A binder at this site has to cover exposed aromatic and aliphatic side chains while accommodating the arginines and acidic residues scattered among them. Burying the nonpolar groups is generally rewarding, but burying a charge without a partner is costly. The surface is mostly helical and belongs to a recombinase from Pseudomonadota, possibly a single domain of it. The binder is a nanobody. Every structure and every effect on binding described here is computed rather than measured.

Target sequence: MKGRTPTTAQKHFHDDLCRHIGCIACRFEGGFNDYVSLHHIDGRTKPDAHWLVLPLCGGHHQDNGTAVAVHPYKARFEERYGAQMDLLRWCIEWLQQRDMQVPDGALIAAGMIEGT

Starting nanobody: QVQLQESGGGLVQPGGSLRLSCAASGFSKYMPFMNWVRQAPGEGREWVSSIQLSNGKTYYADSVKGRFTIARDNVKNTLYLLMDSLKSDDTAVYYCARFFGLRGRYDDEYTSWGQGTQVTVSS

A model of the two together, with the target as the first chain:
């Protein structure tokens, strides 16, 4: 397949998002759901693909009639919850405020620090 | 470390008005909501109002809807709560708060709290 394999640092970042954030869209609705998968904001094939992710529950990830899902309703999802890149940046900041290590690769890919 | 400083509380008569302010050196440009919460003596904290920063949508508890208005000054990075038609039941310490999501109920241990500002409504 054409998708990239996540690095160890990316896997740890994914685990922290899923464990400590859960579904970000459910939080916007006033709930909490840690039964989530990772939605790739800009697909799986680019170098930054595994940094640019959001933890979403099934209903917010793929349409099943229960919520405004990012697939296929990207515009409606963003109108309701905000830009996907801003949601990621908030996830990262929230982890940092809890003294969790966020790899520099995530910060660079999200545009929160410069890649030098 | 986030610093939230609430101000504008005081003693007012029923039917009176107050404007609360929250100055925050720690408001993030990525923060999805700004929030007001209150705590009456001997009671738990009660969510009052939220504003979603991405779209400006406002949310109010039923107990304050129509009487309170949440607003933000983006230039000064200051959150306001405009309170009209105050009742004795509105007596509480008011806090501005950072919640990950709307109302913050399911992740309350991740919120930042200032000292609050006392609002007292008595005849």
């Amino acid at each position: 397949m054409k998708g990239r394999t996540p690095t160890t640092a990316q896997k740890h970042f994914h685990d922290d998002l899923c464990r400590h954030i859960g579904c970000i869209a459910c939080r916007f609705e006033g709930g909490f759901n840690d039964y989530v998968s990772l939605h790739h904001i800009d697909g799986r094939t680019k170098p930054d693909a595994h940094w640019l992710v959001l933890p979403l529950c099934g209903g917010h990830h793929q349409d099943n009639g229960t919520a405004v899902a990012v697939h296929p309703y990207k515009a409606r999802f963003e109108e309701r919850y905000g830009a996907q890149m801003d949601l990621l940046r908030w996830c990262i900041e929230w982890l940092q405020q809890r003294d969790m290590q966020v790899p520099d690769g995530a910060l660079i890919a999200a545009g929160m620090i410069e890649g030098t | 470390q986030v610093q939230l400083q609430e101000s504008g509380g005081g003693l007012v008569q029923p039917g009176g008005s107050l404007r609360l302010s929250c100055a925050a050196s720690g408001f993030s440009k990525y923060m999805p909501f700004m929030n007001w919460v209150r705590q009456a003596p001997g009671e738990g904290r009660e969510w009052v109002s939220s504003i979603q920063l991405s779209n400006g949508k406002t949310y109010y508890a039923d107990s304050v809807k129509g009487r309170f208005t949440i607003a933000r000054d983006n230039v000064k990075n200051t959150l306001y709560l405009l309170m009209d038609s105050l009742k004795s039941d509105d007596t509480a310490v008011y806090y501005c708060a950072r919640f990950f999501g709307l109302r913050g109920r399911y992740d309350d241990e991740y919120t930042s709290w200032g000292q609050g500002t006392q609002v007292t409504v008595s005849s």

Residues are numbered sequentially along each chain, not by an antibody scheme. Mutations are always in the binder, and each variant is built from and compared with the incumbent, the best design so far.

What happens with tryptophan in place of Phe33 and threonine in place of Ser54? Predicted affinity falls, and the starting design remains the incumbent. Phe33 in CDR1 rests against target Phe28, while Ser54 in CDR2 only grazes target Tyr81 and Gly82. The larger indole may fit poorly against Phe28, but the variant cannot be placed reliably, so its contacts are unknown.

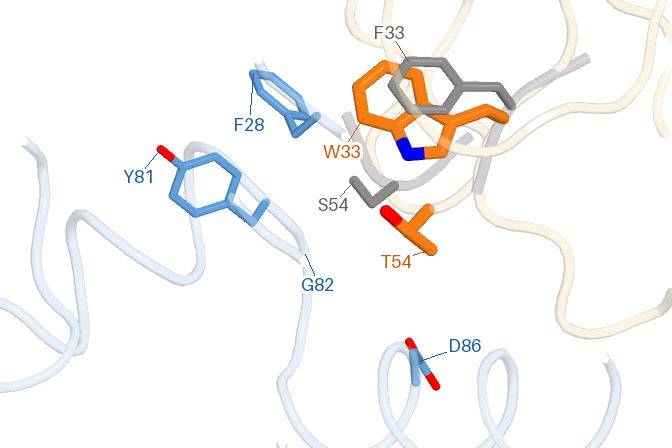
Tryptophan in place of Phe33 and threonine in place of Ser54, with old side chains gray, new ones orange, and target Phe28, Tyr81, Gly82 and Asp86 blue. These views use one predicted model apiece and draw its polar contacts as dashes; a bond that most other predictions lack is treated as absent in the text.

How does the binder fare with methionine in place of Gln52 and phenylalanine in place of Tyr110? The pair is computed to be unfavorable. Gln52 in CDR2 touches target Phe28 and hydrogen bonds to the backbone of target Arg80, and Tyr110 in CDR3 lies against target Trp94 and Arg98. Both mutations remove polar groups, a possible cost, though no dependable binding geometry emerges.

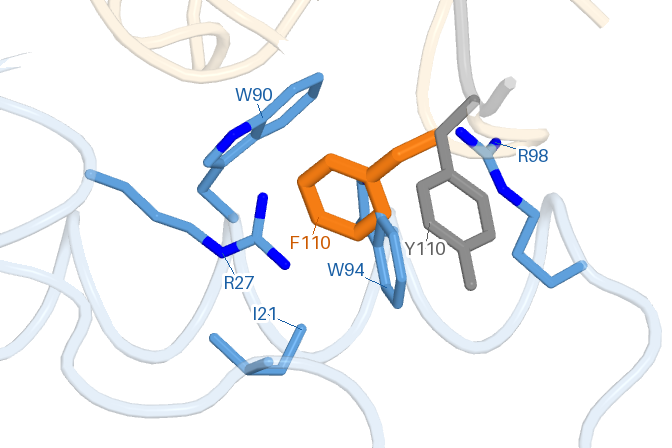
Phenylalanine in place of Tyr110, overlaid on the incumbent's pose near target Trp94 and Arg98.

What if phenylalanine in place of Tyr110 comes with phenylalanine in place of Pro32? The modelled interface deteriorates sharply. Pro32 in CDR1 nestles against target Phe28 and Trp90, and its ring restricts the loop's backbone. Phenylalanine might both crowd that spot and loosen the loop, but its position is unresolved.

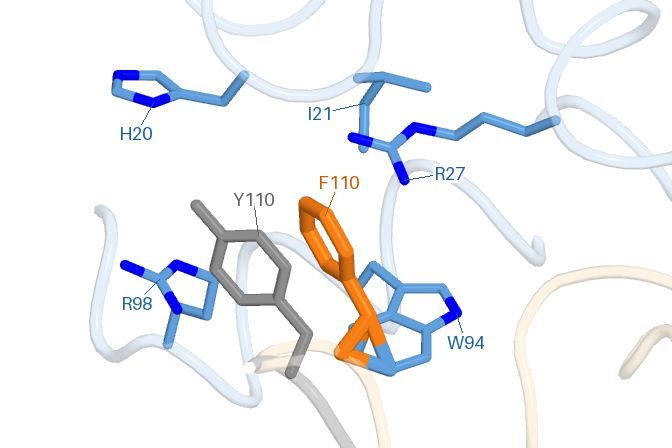
Phenylalanine in place of Tyr110, with target His20, Ile21, Arg27, Trp94 and Arg98.

What follows from methionine in place of Tyr30 and arginine in place of Thr111? This variant is expected to be a weaker binder, and its placement is uncertain. Tyr30 in CDR1 spreads across target Arg89, Trp90 and Met112, whereas Thr111 in CDR3 has no steady partner. Losing the flat ring is a plausible cause, although the added charge could also matter.

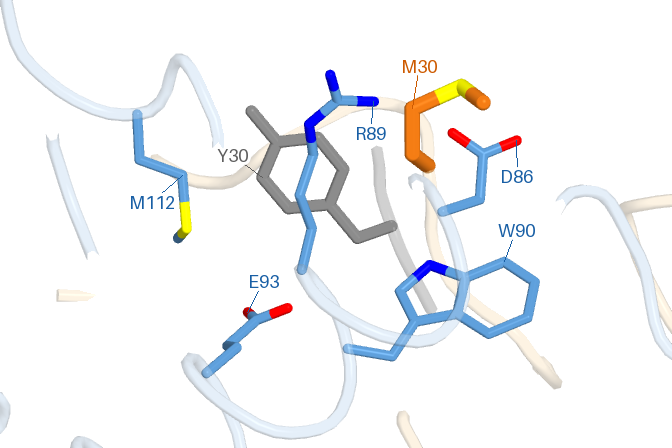
Methionine in place of Tyr30, beside target Arg89, Trp90, Glu93 and Met112.

How do methionine in place of Pro32, tyrosine in place of Phe33 and isoleucine in place of Phe100 work together? Predicted affinity falls steeply. Phe100 in CDR3 sits among target Ile21, Ile24, Arg27, Trp90, Cys91 and Trp94, while binder Pro32 and Phe33 share target Phe28. The replacements remain largely hydrophobic yet yield no convincing complex, suggesting that shape matters too.

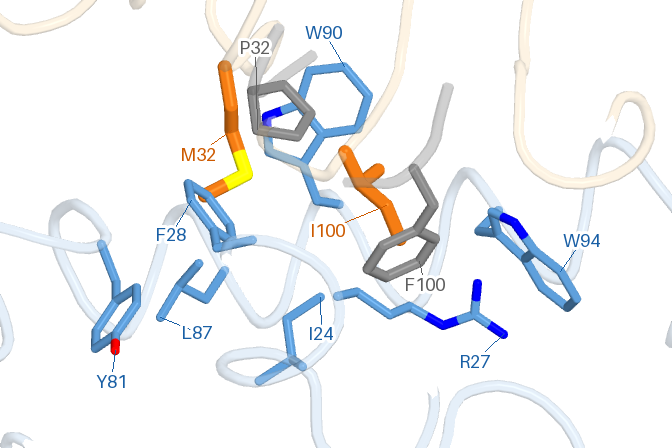
Isoleucine in place of Phe100 and methionine in place of Pro32, among target Ile24, Arg27, Phe28, Trp90 and Trp94.

What about leucine in place of Pro32, arginine in place of Gln52 and phenylalanine in place of Tyr110? The combination is computed to be strongly unfavorable, with no settled orientation. Binder Pro32 and Gln52 both border target Phe28, and both grow larger. The arginine could also bring positive charge near target Arg80, but these possibilities cannot be separated.

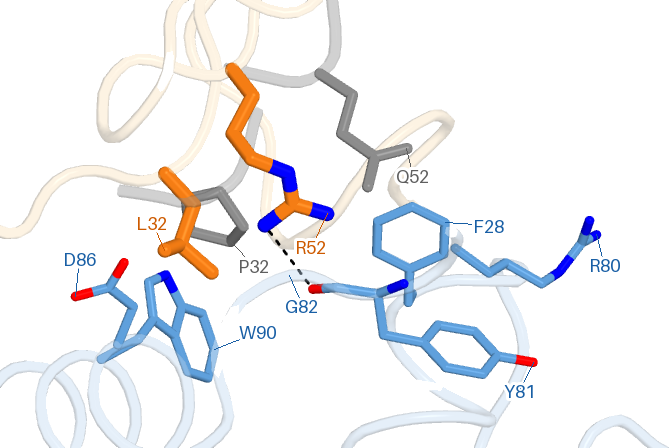
Arginine in place of Gln52 and leucine in place of Pro32, near target Phe28, Arg80 and Trp90.

What is the effect of alanine in place of Tyr30 and valine in place of Pro32? A much weaker binder is expected. Both original residues lean on target Trp90. The new contacts cannot be assigned, but alanine presumably lacks the reach of tyrosine, and valine lacks proline's backbone ring.

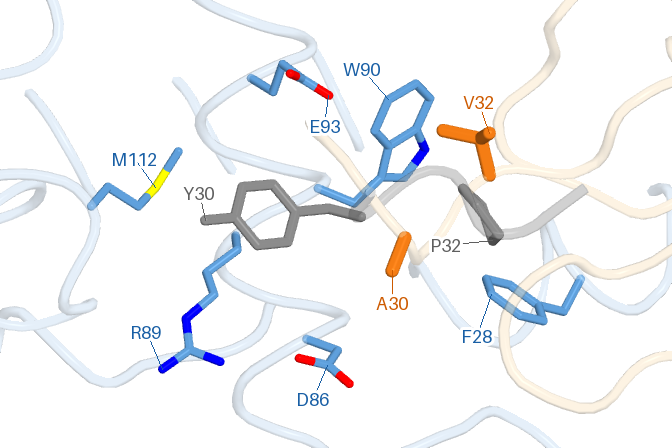
Alanine in place of Tyr30 and valine in place of Pro32, overlaid on the incumbent's pose by target Phe28, Arg89 and Trp90.

Where do isoleucine in place of Pro32, serine in place of Arg103 and glutamate in place of Tyr110 lead? The modelled interface deteriorates greatly, leaving no trustworthy arrangement. Arg103 in CDR3 only brushes target Glu29 and Gly30, so suspicion falls more on losing the proline and on trading a ring beside target Trp94 for a carboxylate. Every replacement of Pro32 so far accompanies a large loss, though never as a lone mutation.

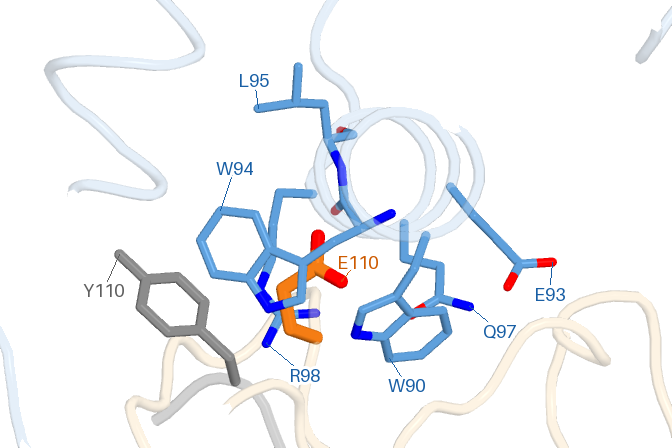
Glutamate in place of Tyr110, superimposed on the incumbent's pose near target Trp94, Gln97 and Arg98.

What comes of isoleucine in place of Phe99 and leucine in place of Phe100? Predicted affinity rises, and this variant becomes the incumbent. Binder position 99 stays marginal, now skimming target Trp94 as well as Trp90. Leu100 keeps the packing against target Ile21, Arg27, Trp90 and Trp94, gives up Ile24 and Cys91, and adds a backbone hydrogen bond to Trp90.

Elsewhere, salt bridges form from binder Arg98 to target Glu93 and from binder Glu109 to target Arg27. Binder Arg105 hydrogen bonds to the backbone of target Gly30, while binder Tyr110 stops packing against target Arg98. The smaller side chains may let CDR3 settle into better polar pairings, though neither mutation can be credited alone.

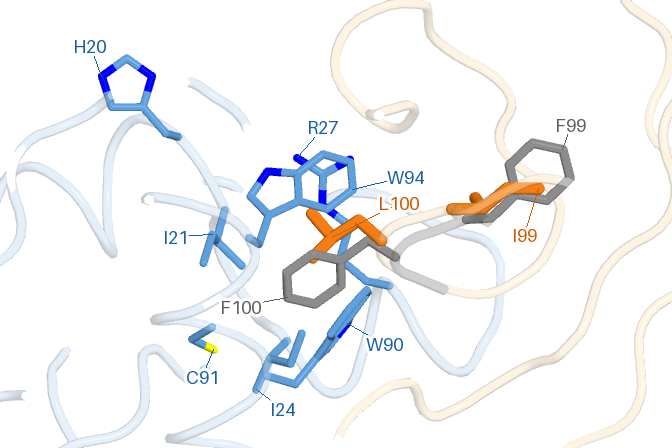
Leucine in place of Phe100 and isoleucine in place of Phe99, with target Ile21, Ile24, Arg27, Trp90 and Trp94.

How does this incumbent respond to phenylalanine in place of Met31, histidine in place of Asn55 and valine in place of Tyr106? The set is computed to be highly unfavorable. Met31 in CDR1 lies on target Trp90, whereas Asn55 hardly reaches target Glu79 and Tyr106 now has no stable contact. A rigid ring may fit worse than flexible methionine, but there is no reliable structure to confirm it.

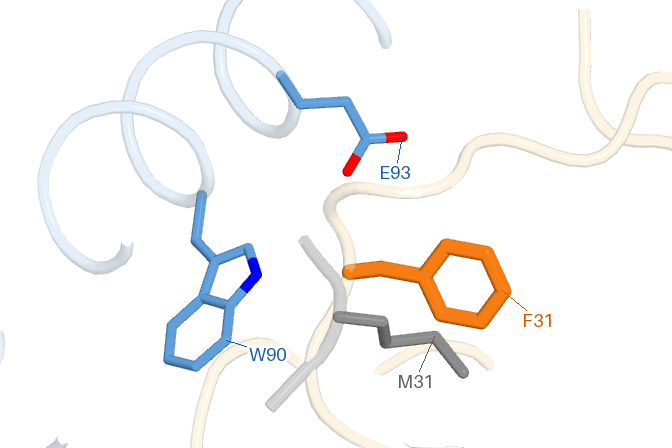
Phenylalanine in place of Met31, next to target Trp90 and Glu93.

What results from leucine in place of Tyr30, methionine in place of Phe33 and arginine in place of Thr111? Predicted affinity falls a long way, and the binding mode is undefined. CDR1 loses the rings that meet target Trp90 and Phe28. In this incumbent Thr111 touches target Trp94, Gln97 and Arg98, so an arginine there might also face charge repulsion.

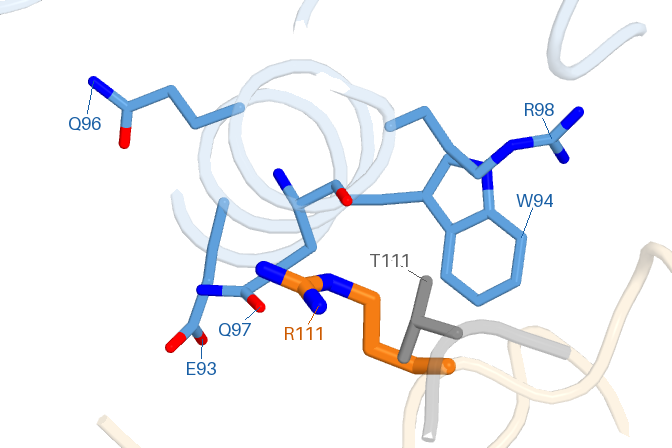
Arginine in place of Thr111, overlaid on the incumbent's pose beside target Trp94, Gln97 and Arg98.

What happens with phenylalanine in place of Leu100 and aspartate in place of Glu109? The modelled interface deteriorates. Phe100 keeps leucine's packing partners and adds target Ile24, but lacks the backbone hydrogen bond to target Trp90. Asp109 preserves the salt bridge to target Arg27. Binder Gln52 gains contact with target Phe28, while binder Thr111 loses target Arg98. Together with the earlier gain, this suggests that leucine suits position 100 better, although neither comparison isolates it.

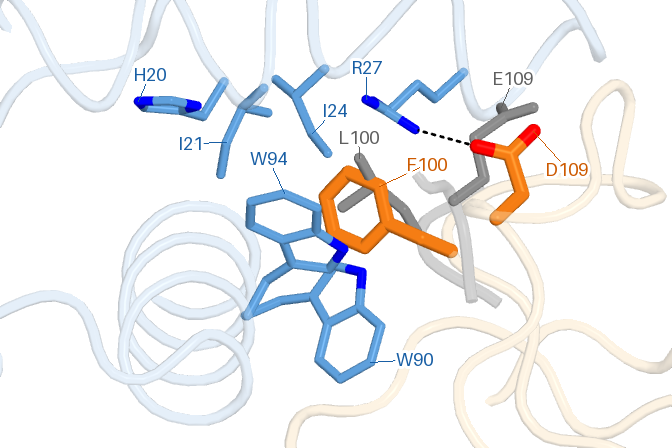
Phenylalanine in place of Leu100 and aspartate in place of Glu109, among target Ile21, Ile24, Arg27, Trp90 and Trp94.

How does a variant with histidine in place of both Tyr30 and Arg103 compare? It is expected to be a far weaker binder and finds no clear seat on the target. Arg103 has only a glancing contact with target Gly30. The likelier cost is at position 30, where a smaller, more polar ring may cover target Arg89, Trp90 and Met112 poorly.

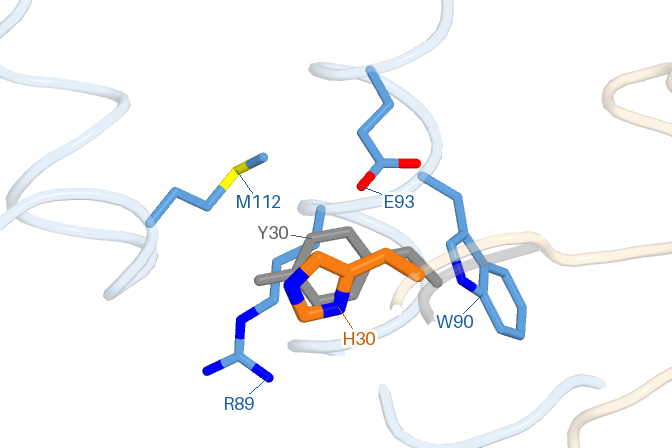
Histidine in place of Tyr30, with target Arg89, Trp90, Glu93 and Met112.

What do proline in place of Ile99, aspartate in place of Glu109 and phenylalanine in place of Thr111 bring? The modelled interface improves, and all three mutations pass into the new incumbent. Pro99 remains at the fringe of target Trp90 and Trp94, and Asp109 holds the salt bridge to target Arg27. Where Thr111 meets target Trp94, Gln97 and Arg98, Phe111 meets Trp90, Trp94 and Gln97.

Binder Arg105 gains packing against target Phe32 but loses its hydrogen bond to target Gly30. Also gone are the bond from binder Gln52 to target Arg80 and the salt bridge from binder Arg98 to target Glu93. A ring spanning the tryptophans may outweigh these polar losses, and proline may stiffen CDR3, but their shares are unknown.

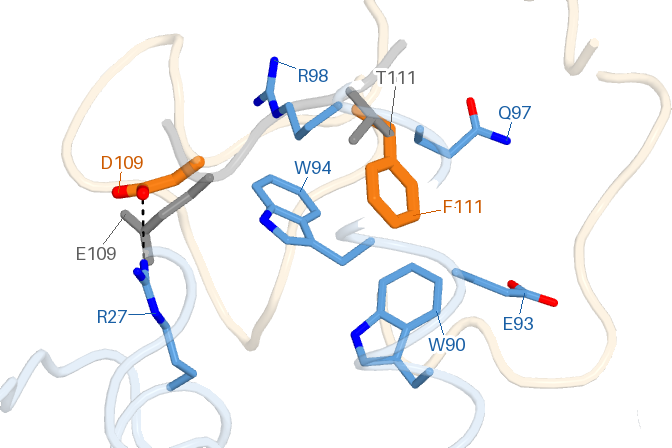
Phenylalanine in place of Thr111 and aspartate in place of Glu109, near target Arg27, Trp90, Trp94 and Gln97.

What about tyrosine in place of Phe33, aspartate in place of Tyr110 and serine in place of Phe111? Predicted affinity falls sharply, and the binder shifts on the target. Tyr33 keeps target Phe28, hydrogen bonds to its backbone and reaches target Arg27 and Trp90. Binder Trp47 and Ser50 pick up target Glu29 and Phe28 respectively, and binder Pro32 trades target Phe28 for Leu87.

In CDR3, however, Asp110 and Ser111 have no steady partners, forfeiting a backbone hydrogen bond to target Arg98 and the ring's packing against the tryptophans. Leu100 also loses target Ile21 and its bond to Trp90. The new contacts apparently cannot repay this loosening of CDR3.

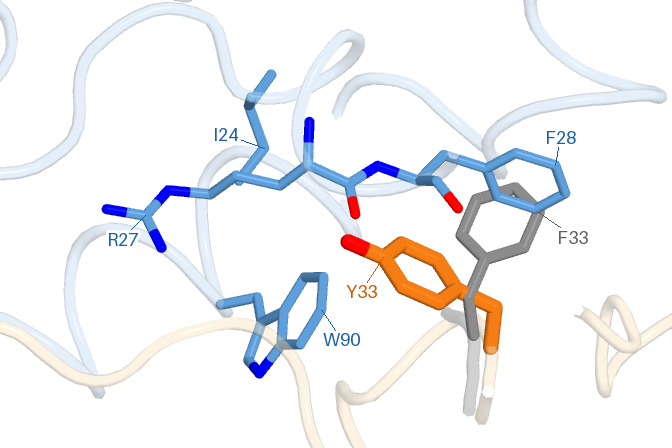
Tyrosine in place of Phe33 near target Arg27, Phe28 and Trp90, with the earlier binder overlaid on the variant's pose.

How do lysine in place of binder Arg98, arginine in place of Leu100 and asparagine in place of Asp108 turn out? Together they are computed to be very unfavorable, with no credible docking geometry. Binder Arg98 only grazes target Gln97, and Asp108 makes a backbone hydrogen bond to target Arg98. The most drastic change is probably at position 100, which would carry a positive charge in among target Ile21, Trp90 and Trp94, next to Arg27.

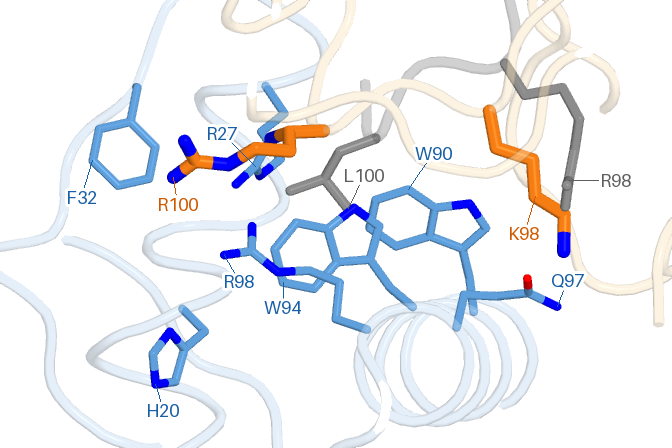
Arginine in place of Leu100 and lysine in place of binder Arg98, with target Arg27, Trp90, Trp94 and Gln97.

What follows from arginine in place of Phe33, aspartate in place of Leu102 and asparagine in place of Asp109? The modelled interface deteriorates severely, and its contacts cannot be read. Leu102 in CDR3 pairs backbone to backbone with target Arg27 and rests against target Glu29, which could repel an aspartate. Neutral asparagine cannot keep the salt bridge to Arg27, and position 33 loses its ring against target Phe28.

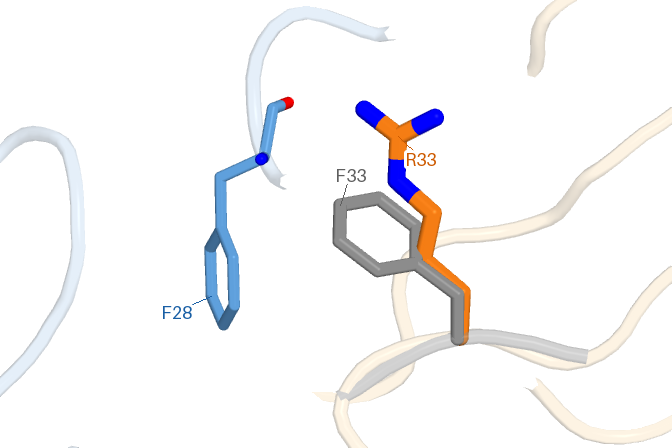
Arginine in place of Phe33, superimposed on the incumbent's pose beside target Phe28.

What is the effect of threonine in place of Leu102 and tyrosine in place of Phe111? A much weaker binder is expected, so the incumbent stands. Branching close to the backbone might disturb the pairing of position 102 with target Arg27, or the tyrosine hydroxyl might lack a partner near target Trp90 and Trp94. Without a dependable pose, the contacts do not explain so large a loss.

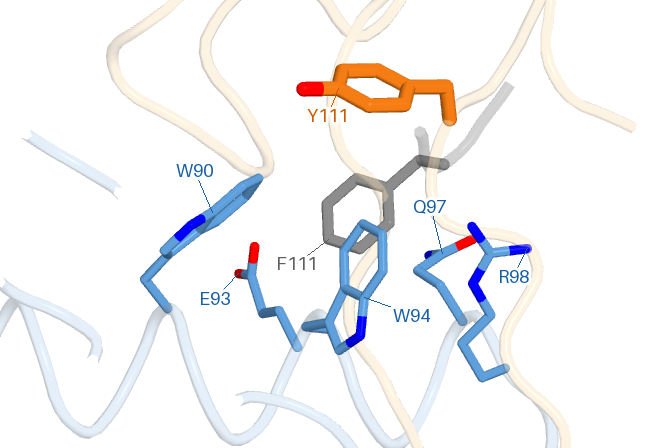
Tyrosine in place of Phe111, overlaid on the incumbent's pose near target Trp90, Trp94 and Gln97.

The best design overall carries proline in place of Phe99, leucine in place of Phe100, aspartate in place of Glu109 and phenylalanine in place of Thr111. It is expected to be a far stronger binder than the starting design, and its interface is predicted with moderate confidence.

Final nanobody: QVQLQESGGGLVQPGGSLRLSCAASGFSKYMPFMNWVRQAPGEGREWVSSIQLSNGKTYYADSVKGRFTIARDNVKNTLYLLMDSLKSDDTAVYYCARPLGLRGRYDDDYFSWGQGTQVTVSS

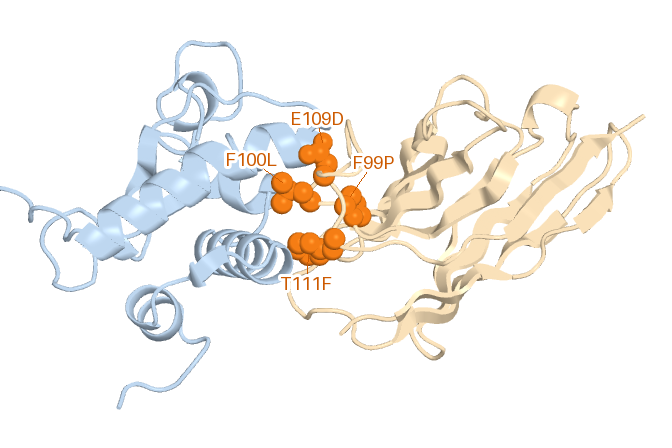
The whole final complex, with the target pale blue, the binder pale orange and the side chains that differ from the start as orange spheres.

The predictions favor a binder that covers target Trp90 and Trp94 with nonpolar CDR3 side chains: leucine at 100 and phenylalanine at 111, with proline accepted at the marginal position 99. Around them, an acidic residue at 109 pairs with target Arg27, Leu102 bonds to that residue's backbone, and positions 108 and 110 make backbone hydrogen bonds to target Arg98. In CDR1, the predictions favor keeping Tyr30, Met31, Pro32 and Phe33 over target Trp90 and Phe28, with binder Ser28 hydrogen bonding to target Glu93.

They disfavor replacing Pro32, removing the CDR1 aromatic rings, and putting charged or hydroxyl-bearing side chains at 33, 102 or 111, or a charge at 100. Because every variant combines mutations, each of these preferences for a single position remains an inference.